An antibody Fv against a TIGR02450 family Trp-rich protein

Our starting design is an antibody Fv set against a TIGR02450 family Trp-rich protein from Gammaproteobacteria. All structures and binding outcomes here are computational estimates, and none has been measured.

The target sequence: MHQINPNKLLLSKWTSTSPQYKEKHFIVTKLIRDEEETVIECVLEAVINKNQHTTPWQVLKSSDNWQQGWK

The starting Fv: VH: QVQLQQSGADLVRPGASVKLSCTASGFTITNYDMHWVKQRPEQGLEWIGRIAPGSGLTKYAPKFQDKATLTADTSSNTAYLQLSSLTSEDTAVYYCGRGYIINSWGQGTTLTVSS VL: DIVMTQSQKLMSTSVGDRVSITCKASQIISVNLAWYQQKPGQSPKPLIYLADIRYTGVPDRFTGSGSGTDFTLTINNVQSDDLADYFCLQFYSSSLTFGAGTKLELK

Folding the sequences together gives this model.
Amino acid sequence: MHQINPNKLLLSKWTSTSPQYKEKHFIVTKLIRDEEETVIECVLEAVINKNQHTTPWQVLKSSDNWQQGWK
Amino acid sequence: QVQLQQSGADLVRPGASVKLSCTASGFTITNYDMHWVKQRPEQGLEWIGRIAPGSGLTKYAPKFQDKATLTADTSSNTAYLQLSSLTSEDTAVYYCGRGYIINSWGQGTTLTVSS
Amino acid sequence: DIVMTQSQKLMSTSVGDRVSITCKASQIISVNLAWYQQKPGQSPKPLIYLADIRYTGVPDRFTGSGSGTDFTLTINNVQSDDLADYFCLQFYSSSLTFGAGTKLELK
């Protein structure tokens, strides 16, 4: 499990270890917060095609599926 | 407010095709994966596939590869499920869903295929 | 395909009880497991993702646990409003699969 401060996720770089749609490398382009300003979701944008996938930020904690940086 | 509004119940004959719709409000579908799920009482929930509406790229469960076609119209914020060569096995409730992990569901569309 | 097995199709309980609903994956899926609740005539409602994280608004009497292949949804202090079908979903692979469901009913 990765240690993540969700408030520092914006513009972070990620690699999927099981790429889908030929999408391997991602940038977090947006943070989505609840009314108490807690980060609940982030937008992962695939580098190759700019497809955007909004997901609960905690999905990135899984080191089986995600690596920090572009690897 | 996030909502997925699905098209109304449909009654169709075997051998025909049908196109079910799922219109999003409160968000833009190009920002999310969109899913379709089939439900029959004895079969439970079956994932049909997903679409990335920005690119139109799809992934299908193997069982539905030759049955279903997923499309999206970003200008109307609507995802579609087309089912071909309908049989009685296609009688079910069909749900659309949103997100990397499905976190929001439409109300469902009942499809009846009657001989 | 990854097969998700919920071995109990039907479970009987009483208000106030503690129940555990299990889900077993045919291969290791890490923590890539979600739980859904569905009441008759309604869409599934998300409860838990990543095996143990509750969605906002889900009461804390619902807890998820497990990793690898064996997962459990535990409902403490069952309420009559909790009587529903419960499904697990794996999202480890690109091809998602659901368990067949467990119906929770009142004795």

Numbering runs sequentially along each chain, without an antibody scheme. The heavy-chain loops lie along a target strand, hydrogen bonding to its N51, H53 and T54, and also reach target Y21 and E41. The light chain meets a short target helix at Q58 and V59, and loops at Q20, D64 and N65. Each round is compared with the template, the best design so far.

Round 1. We change heavy-chain D to E at position 33 and light-chain S to E at position 30. Predicted binding is reduced. In the template, D33 hydrogen bonds to target H53 and S30 to target D64. The variant cannot be placed reliably, but a glutamate beside D64 would plausibly be repelled.

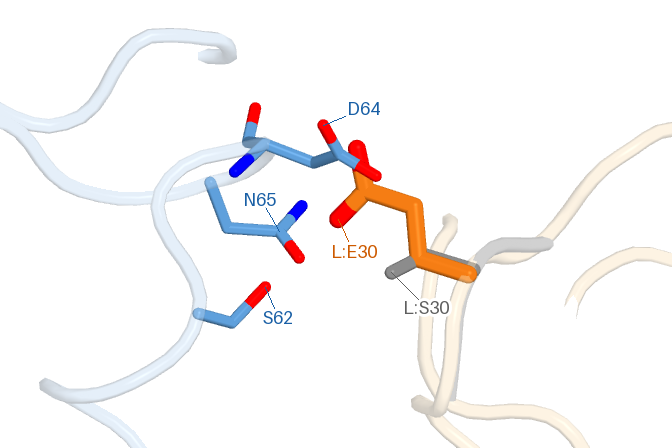
Light-chain S30E, laid onto the earlier design's pose, near target S62, D64 and N65, with the old side chain gray, the new one orange and target residues blue. Here and below, any dashes link polar atoms that lie close in one sampled model; some don't hold up in repeat predictions, and the text doesn't count them.

Round 2. Heavy-chain Y to K at position 32 comes with light-chain S to G at position 94. The pair is predicted to be harmful. Y32 rests against target T54, and S94 against target Q20. No dependable pose emerges, though trading a ring for a flexible charge and deleting a side chain could weaken both contacts.

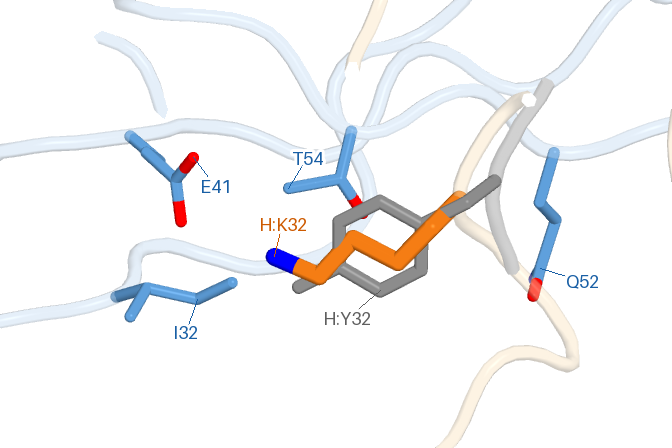
Heavy-chain Y32K with target I32, E41, Q52 and T54.

Round 3. With heavy-chain A to N at position 52 and light-chain V to I at position 31, predicted binding is essentially unchanged. The alanine leans on target Y21, whereas asparagine only grazes it and the strand. Light-chain 31 goes from brushing target M1 to sitting against S62. Loss and gain may cancel, and the template stays.

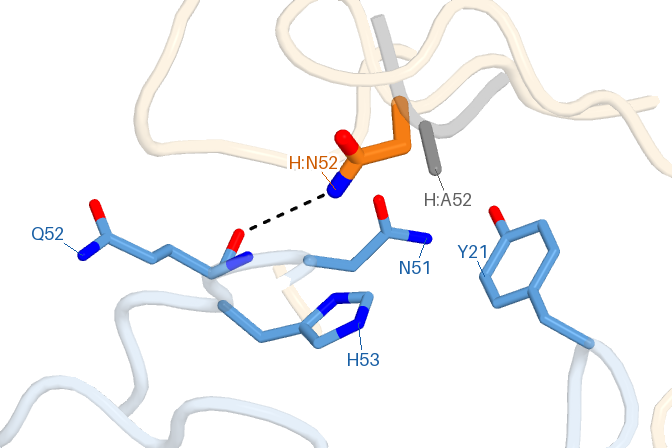
Heavy-chain A52N with target Y21, N51, Q52 and H53.

Round 4. Next come heavy-chain Y to H at position 32 and Y to H at position 100. Predicted binding is reduced. Y32 covers target T54, while Y100 covers T55 and V59. The variant's placement is uncertain, but smaller, more polar rings may shield these side chains less well.

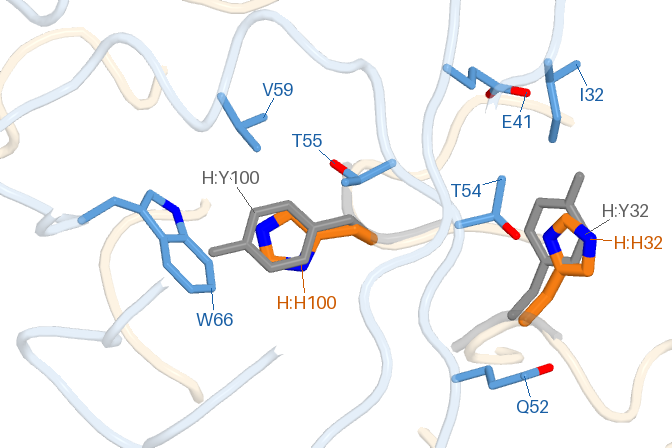
Heavy-chain Y32H and Y100H with target T54, T55, V59 and neighbors.

Round 5. Heavy-chain R to F at position 50, together with G to T at position 99, is predicted to be harmful. R50 lies against target Y21 and hydrogen bonds to it, while G99 has no lasting contact. Phenylalanine cannot make that bond and threonine may crowd CDR-H3, but there is no trustworthy pose to check.

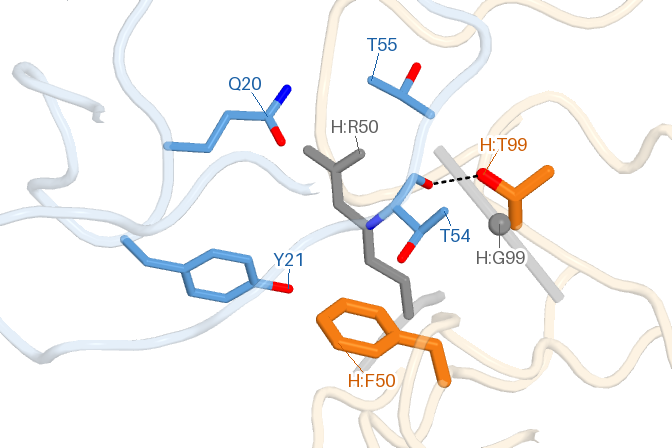
Heavy-chain R50F and G99T with target Q20, Y21, T54 and T55.

Round 6. On the light chain, we try S to M at position 30 and V to Y at position 31. Predicted binding is reduced. Methionine lacks the hydroxyl that serine offers target D64, and tyrosine adds bulk where valine just skims target M1. Either could matter, and the model settles on no clear arrangement.

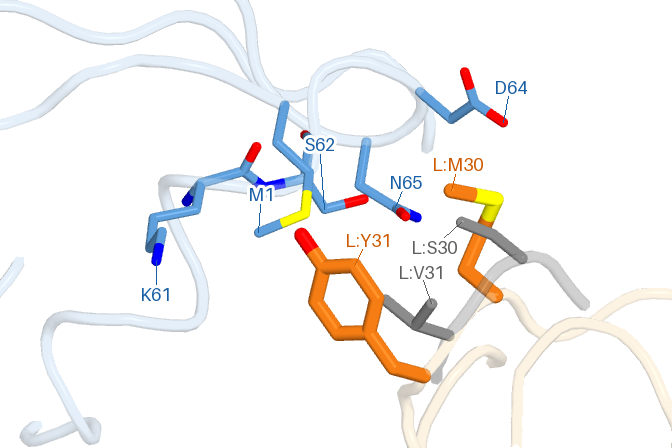
Light-chain S30M and V31Y with target M1, K61, S62, D64 and N65.

Round 7. The heavy-chain substitutions are D to N at position 33 and L to F at position 57. They are predicted to be harmful. Asparagine removes the charge facing target H53, and phenylalanine enlarges the side chain touching target Y21. With the pose unresolved, neither can be singled out.

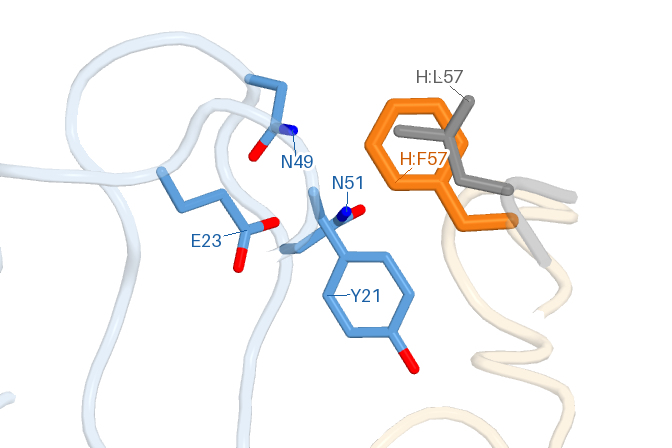
Heavy-chain L57F with target Y21, E23, N49 and N51.

Round 8. Heavy-chain A to P at position 52 and I to L at position 101 leave predicted binding about unchanged. Position 52 shifts from target Y21 to N51, and position 101 from the edge of target V59 onto P56. Heavy-chain D33 and K59 nestle against target H53 and Y21 respectively, and Y100 gains a backbone bond to target T54. The extra contacts bring no clear benefit, so the template stands.

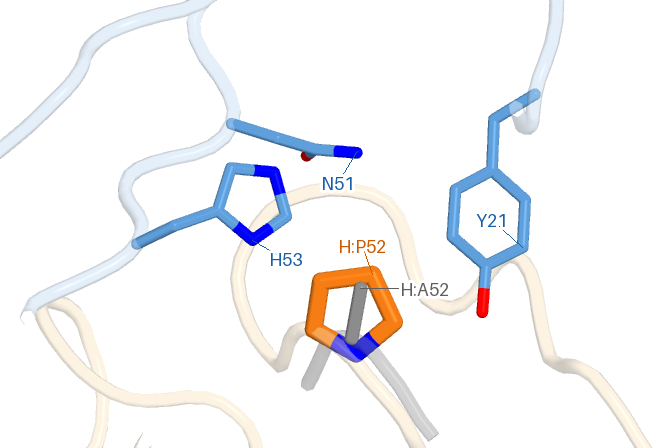
Heavy-chain A52P with target Y21, N51 and H53.

Round 9. Now we take heavy-chain N to S at position 31 and L to I at position 57. Predicted binding is improved, and this becomes the template. Serine keeps the backbone bonds to target T54 and adds a hydrogen bond to Q52, while isoleucine stays against target Y21. Heavy-chain D33, Y100 and I101 gain contacts with target H53, T54 and P56. Similar gains appear in round 8, so they alone probably do not explain the result.

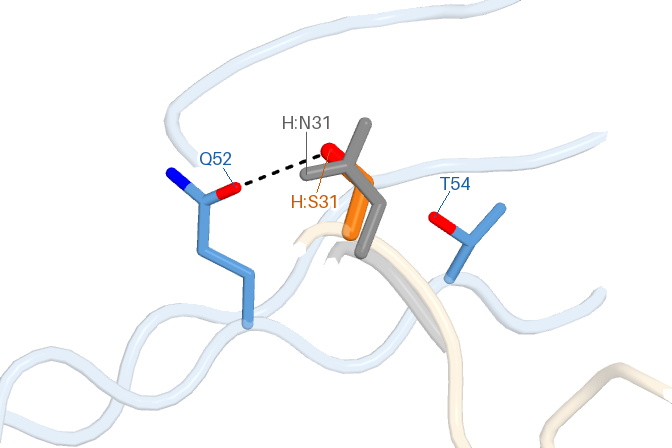
Heavy-chain N31S with target Q52 and T54.

Round 10. Heavy-chain A to V at position 52, paired with G to Y at position 54, is predicted to be helpful, and both are carried forward. Valine extends alanine's contact with target N51 to H53. Where glycine hardly reaches N51, tyrosine lies against target K50, so the pair may work by covering more of the strand. Heavy-chain S31 now touches target Q52 without a hydrogen bond, while light-chain S30 and Y49 pick up bonds to target D64 and Q58.

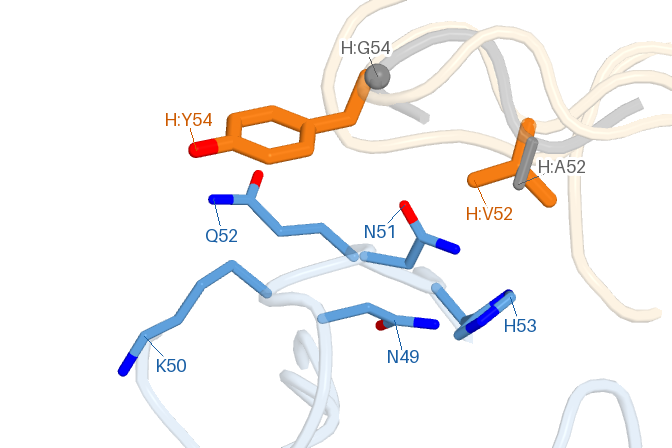
Heavy-chain A52V and G54Y with target N49 through H53.

Round 11. For heavy-chain G to S at position 99 and Y to F at position 100, predicted binding is reduced. Glycine only brushes target T54, whereas serine hydrogen bonds to its backbone and to target E41. Phenylalanine keeps the T54 backbone bond and the T55 contact but loses V59. That loss may matter, or the new bonds may not repay burying a hydroxyl.

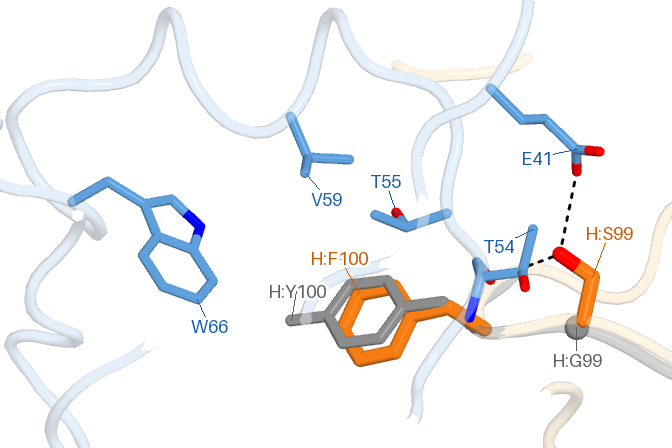
Heavy-chain G99S and Y100F with target E41, T54, T55, V59 and W66.

Round 12. Heavy-chain S to A at position 31 and R to H at position 50 are predicted to be harmless, though neither is kept. Alanine loses touch with target Q52 but retains the backbone bonds to T54, and histidine takes over arginine's hydrogen bond to target Y21. Those preserved bonds may explain the tolerance.

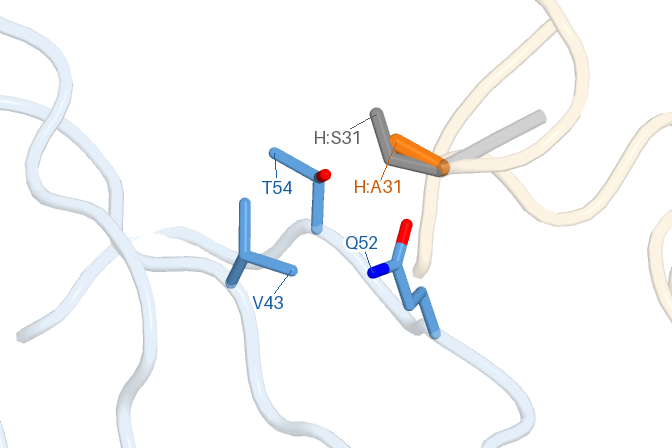
Heavy-chain S31A with target V43, Q52 and T54.

Round 13. We make light-chain I to L at position 53 and L to N at position 96. Predicted binding is improved, giving a new template. Leucine rests on target Q58 as isoleucine did, position 96 has no persistent target contact either way, and light-chain Y49 loses its bond to Q58. The contacts do not explain this gain.

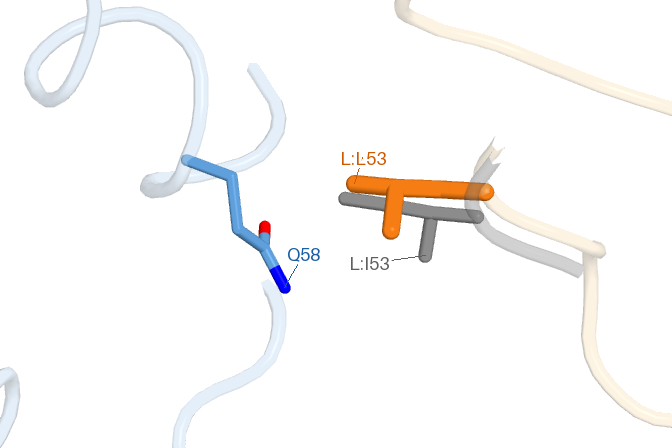
Light-chain I53L with target Q58.

Round 14. Heavy-chain Y to D at position 54 and Y to K at position 100 are predicted to be very harmful. In the template, Y54 spans target K50 and N51, and Y100 spans T55 and V59. The variant finds no convincing pose, possibly because charged groups, which are costly to bury, replace both rings.

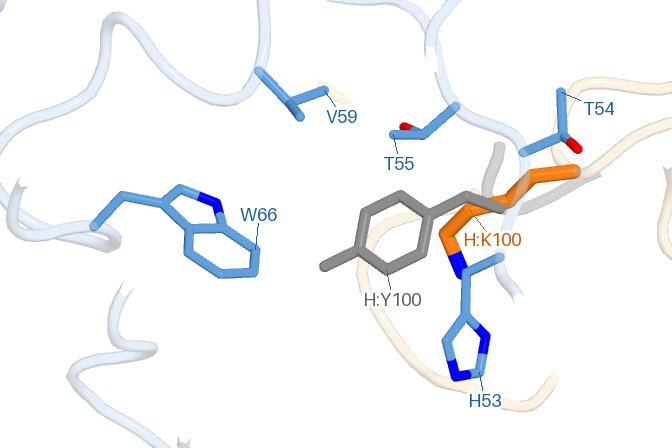
Heavy-chain Y100K with target H53, T54, T55, V59 and W66.

Round 15. With heavy-chain D to Q at position 33 and I to A at position 57, predicted binding is sharply reduced. Glutamine still hydrogen bonds to target H53 but lacks aspartate's charge and snug fit. Alanine scarcely reaches target Y21, which isoleucine lies against. Both sites appear to loosen.

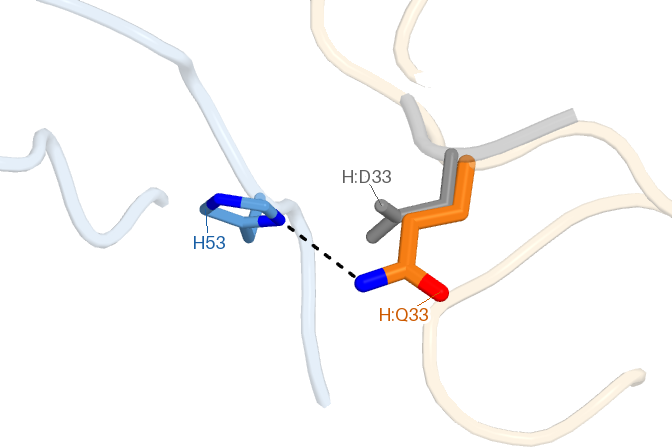
Heavy-chain D33Q with target H53.

Round 16. We combine heavy-chain D to H at position 33 with light-chain S to L at position 94. Predicted binding is greatly reduced. Histidine keeps the bond to target H53 without the close packing, and leucine swaps serine's bond to target Q20 for contact with both Q20 and Y21. Despite new contacts with target T54, E41 and D64, heavy-chain V52 comes off N51 and H53, and Y54 off K50, suggesting a disturbed grip on the strand.

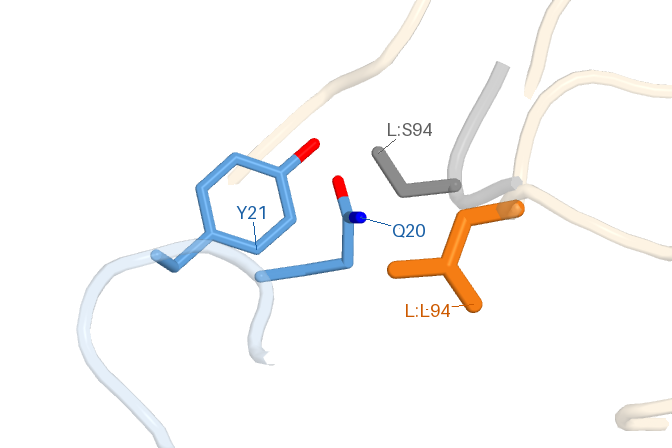
Light-chain S94L with target Q20 and Y21.

Round 17. Heavy-chain Y to Q at position 54 and I to N at position 57 are predicted to be harmless, and the template is retained. Glutamine only skims target K50 and N51, where tyrosine sits firmly, while asparagine maintains the contact with target Y21. Neither site seems to require a hydrophobic residue.

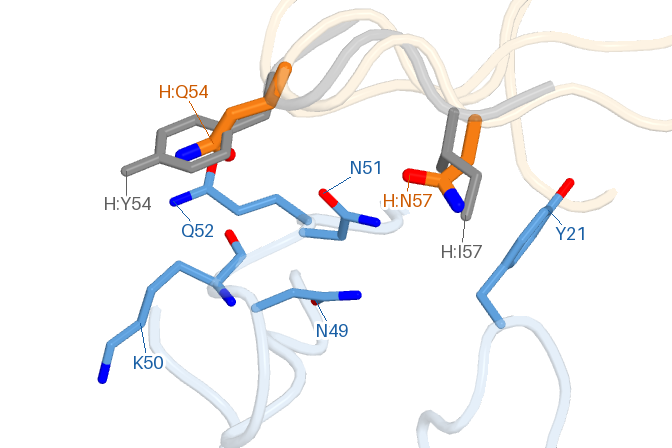
Heavy-chain Y54Q and I57N with target Y21, N49, K50, N51 and Q52.

The best design overall comes from round 13. It carries heavy-chain S31, V52, Y54 and I57 with light-chain L53 and N96. Its modelled interface is confident, and its predicted binding is far better than the start's.

The final Fv: VH: QVQLQQSGADLVRPGASVKLSCTASGFTITSYDMHWVKQRPEQGLEWIGRIVPYSGITKYAPKFQDKATLTADTSSNTAYLQLSSLTSEDTAVYYCGRGYIINSWGQGTTLTVSS VL: DIVMTQSQKLMSTSVGDRVSITCKASQIISVNLAWYQQKPGQSPKPLIYLADLRYTGVPDRFTGSGSGTDFTLTINNVQSDDLADYFCLQFYSSSNTFGAGTKLELK

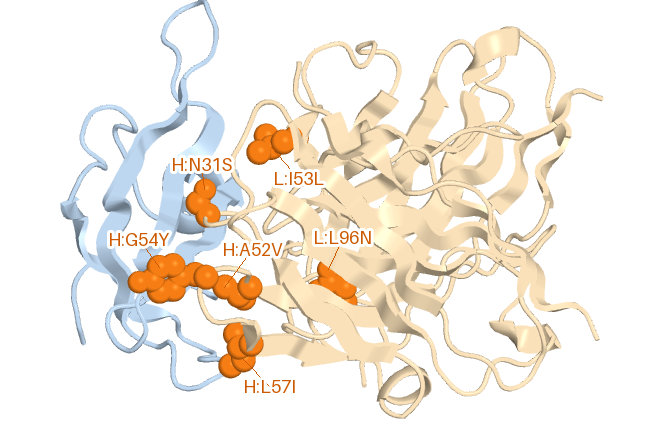
The final complex, with the target pale blue, the binder pale orange and side chains that differ from the start as orange spheres.

So what does this target want? Because substitutions come in pairs, the lessons for single positions are inferences. The predictions favor a binder that follows the target strand from K50 to P56, with backbone bonds to T54 from heavy-chain 31 and 100. They favor a small residue at heavy-chain 31, tyrosines at 32 and 100, and aspartate at 33 facing target H53. Heavy-chain valine 52 and tyrosine 54 suit the strand, though glutamine is tolerated at 54, and a medium-sized residue at 57 suits target Y21.

Around the edges, the favored design keeps heavy-chain N103 bonded to target E41, light-chain leucines 50 and 53 on the helix, and light-chain serines 30 and 94 bonded to target D64 and Q20. The predictions argue against replacing those serines or heavy-chain D33, putting charges in place of the contacting tyrosines, or enlarging heavy-chain G99, since every variant that does so is predicted to bind less well.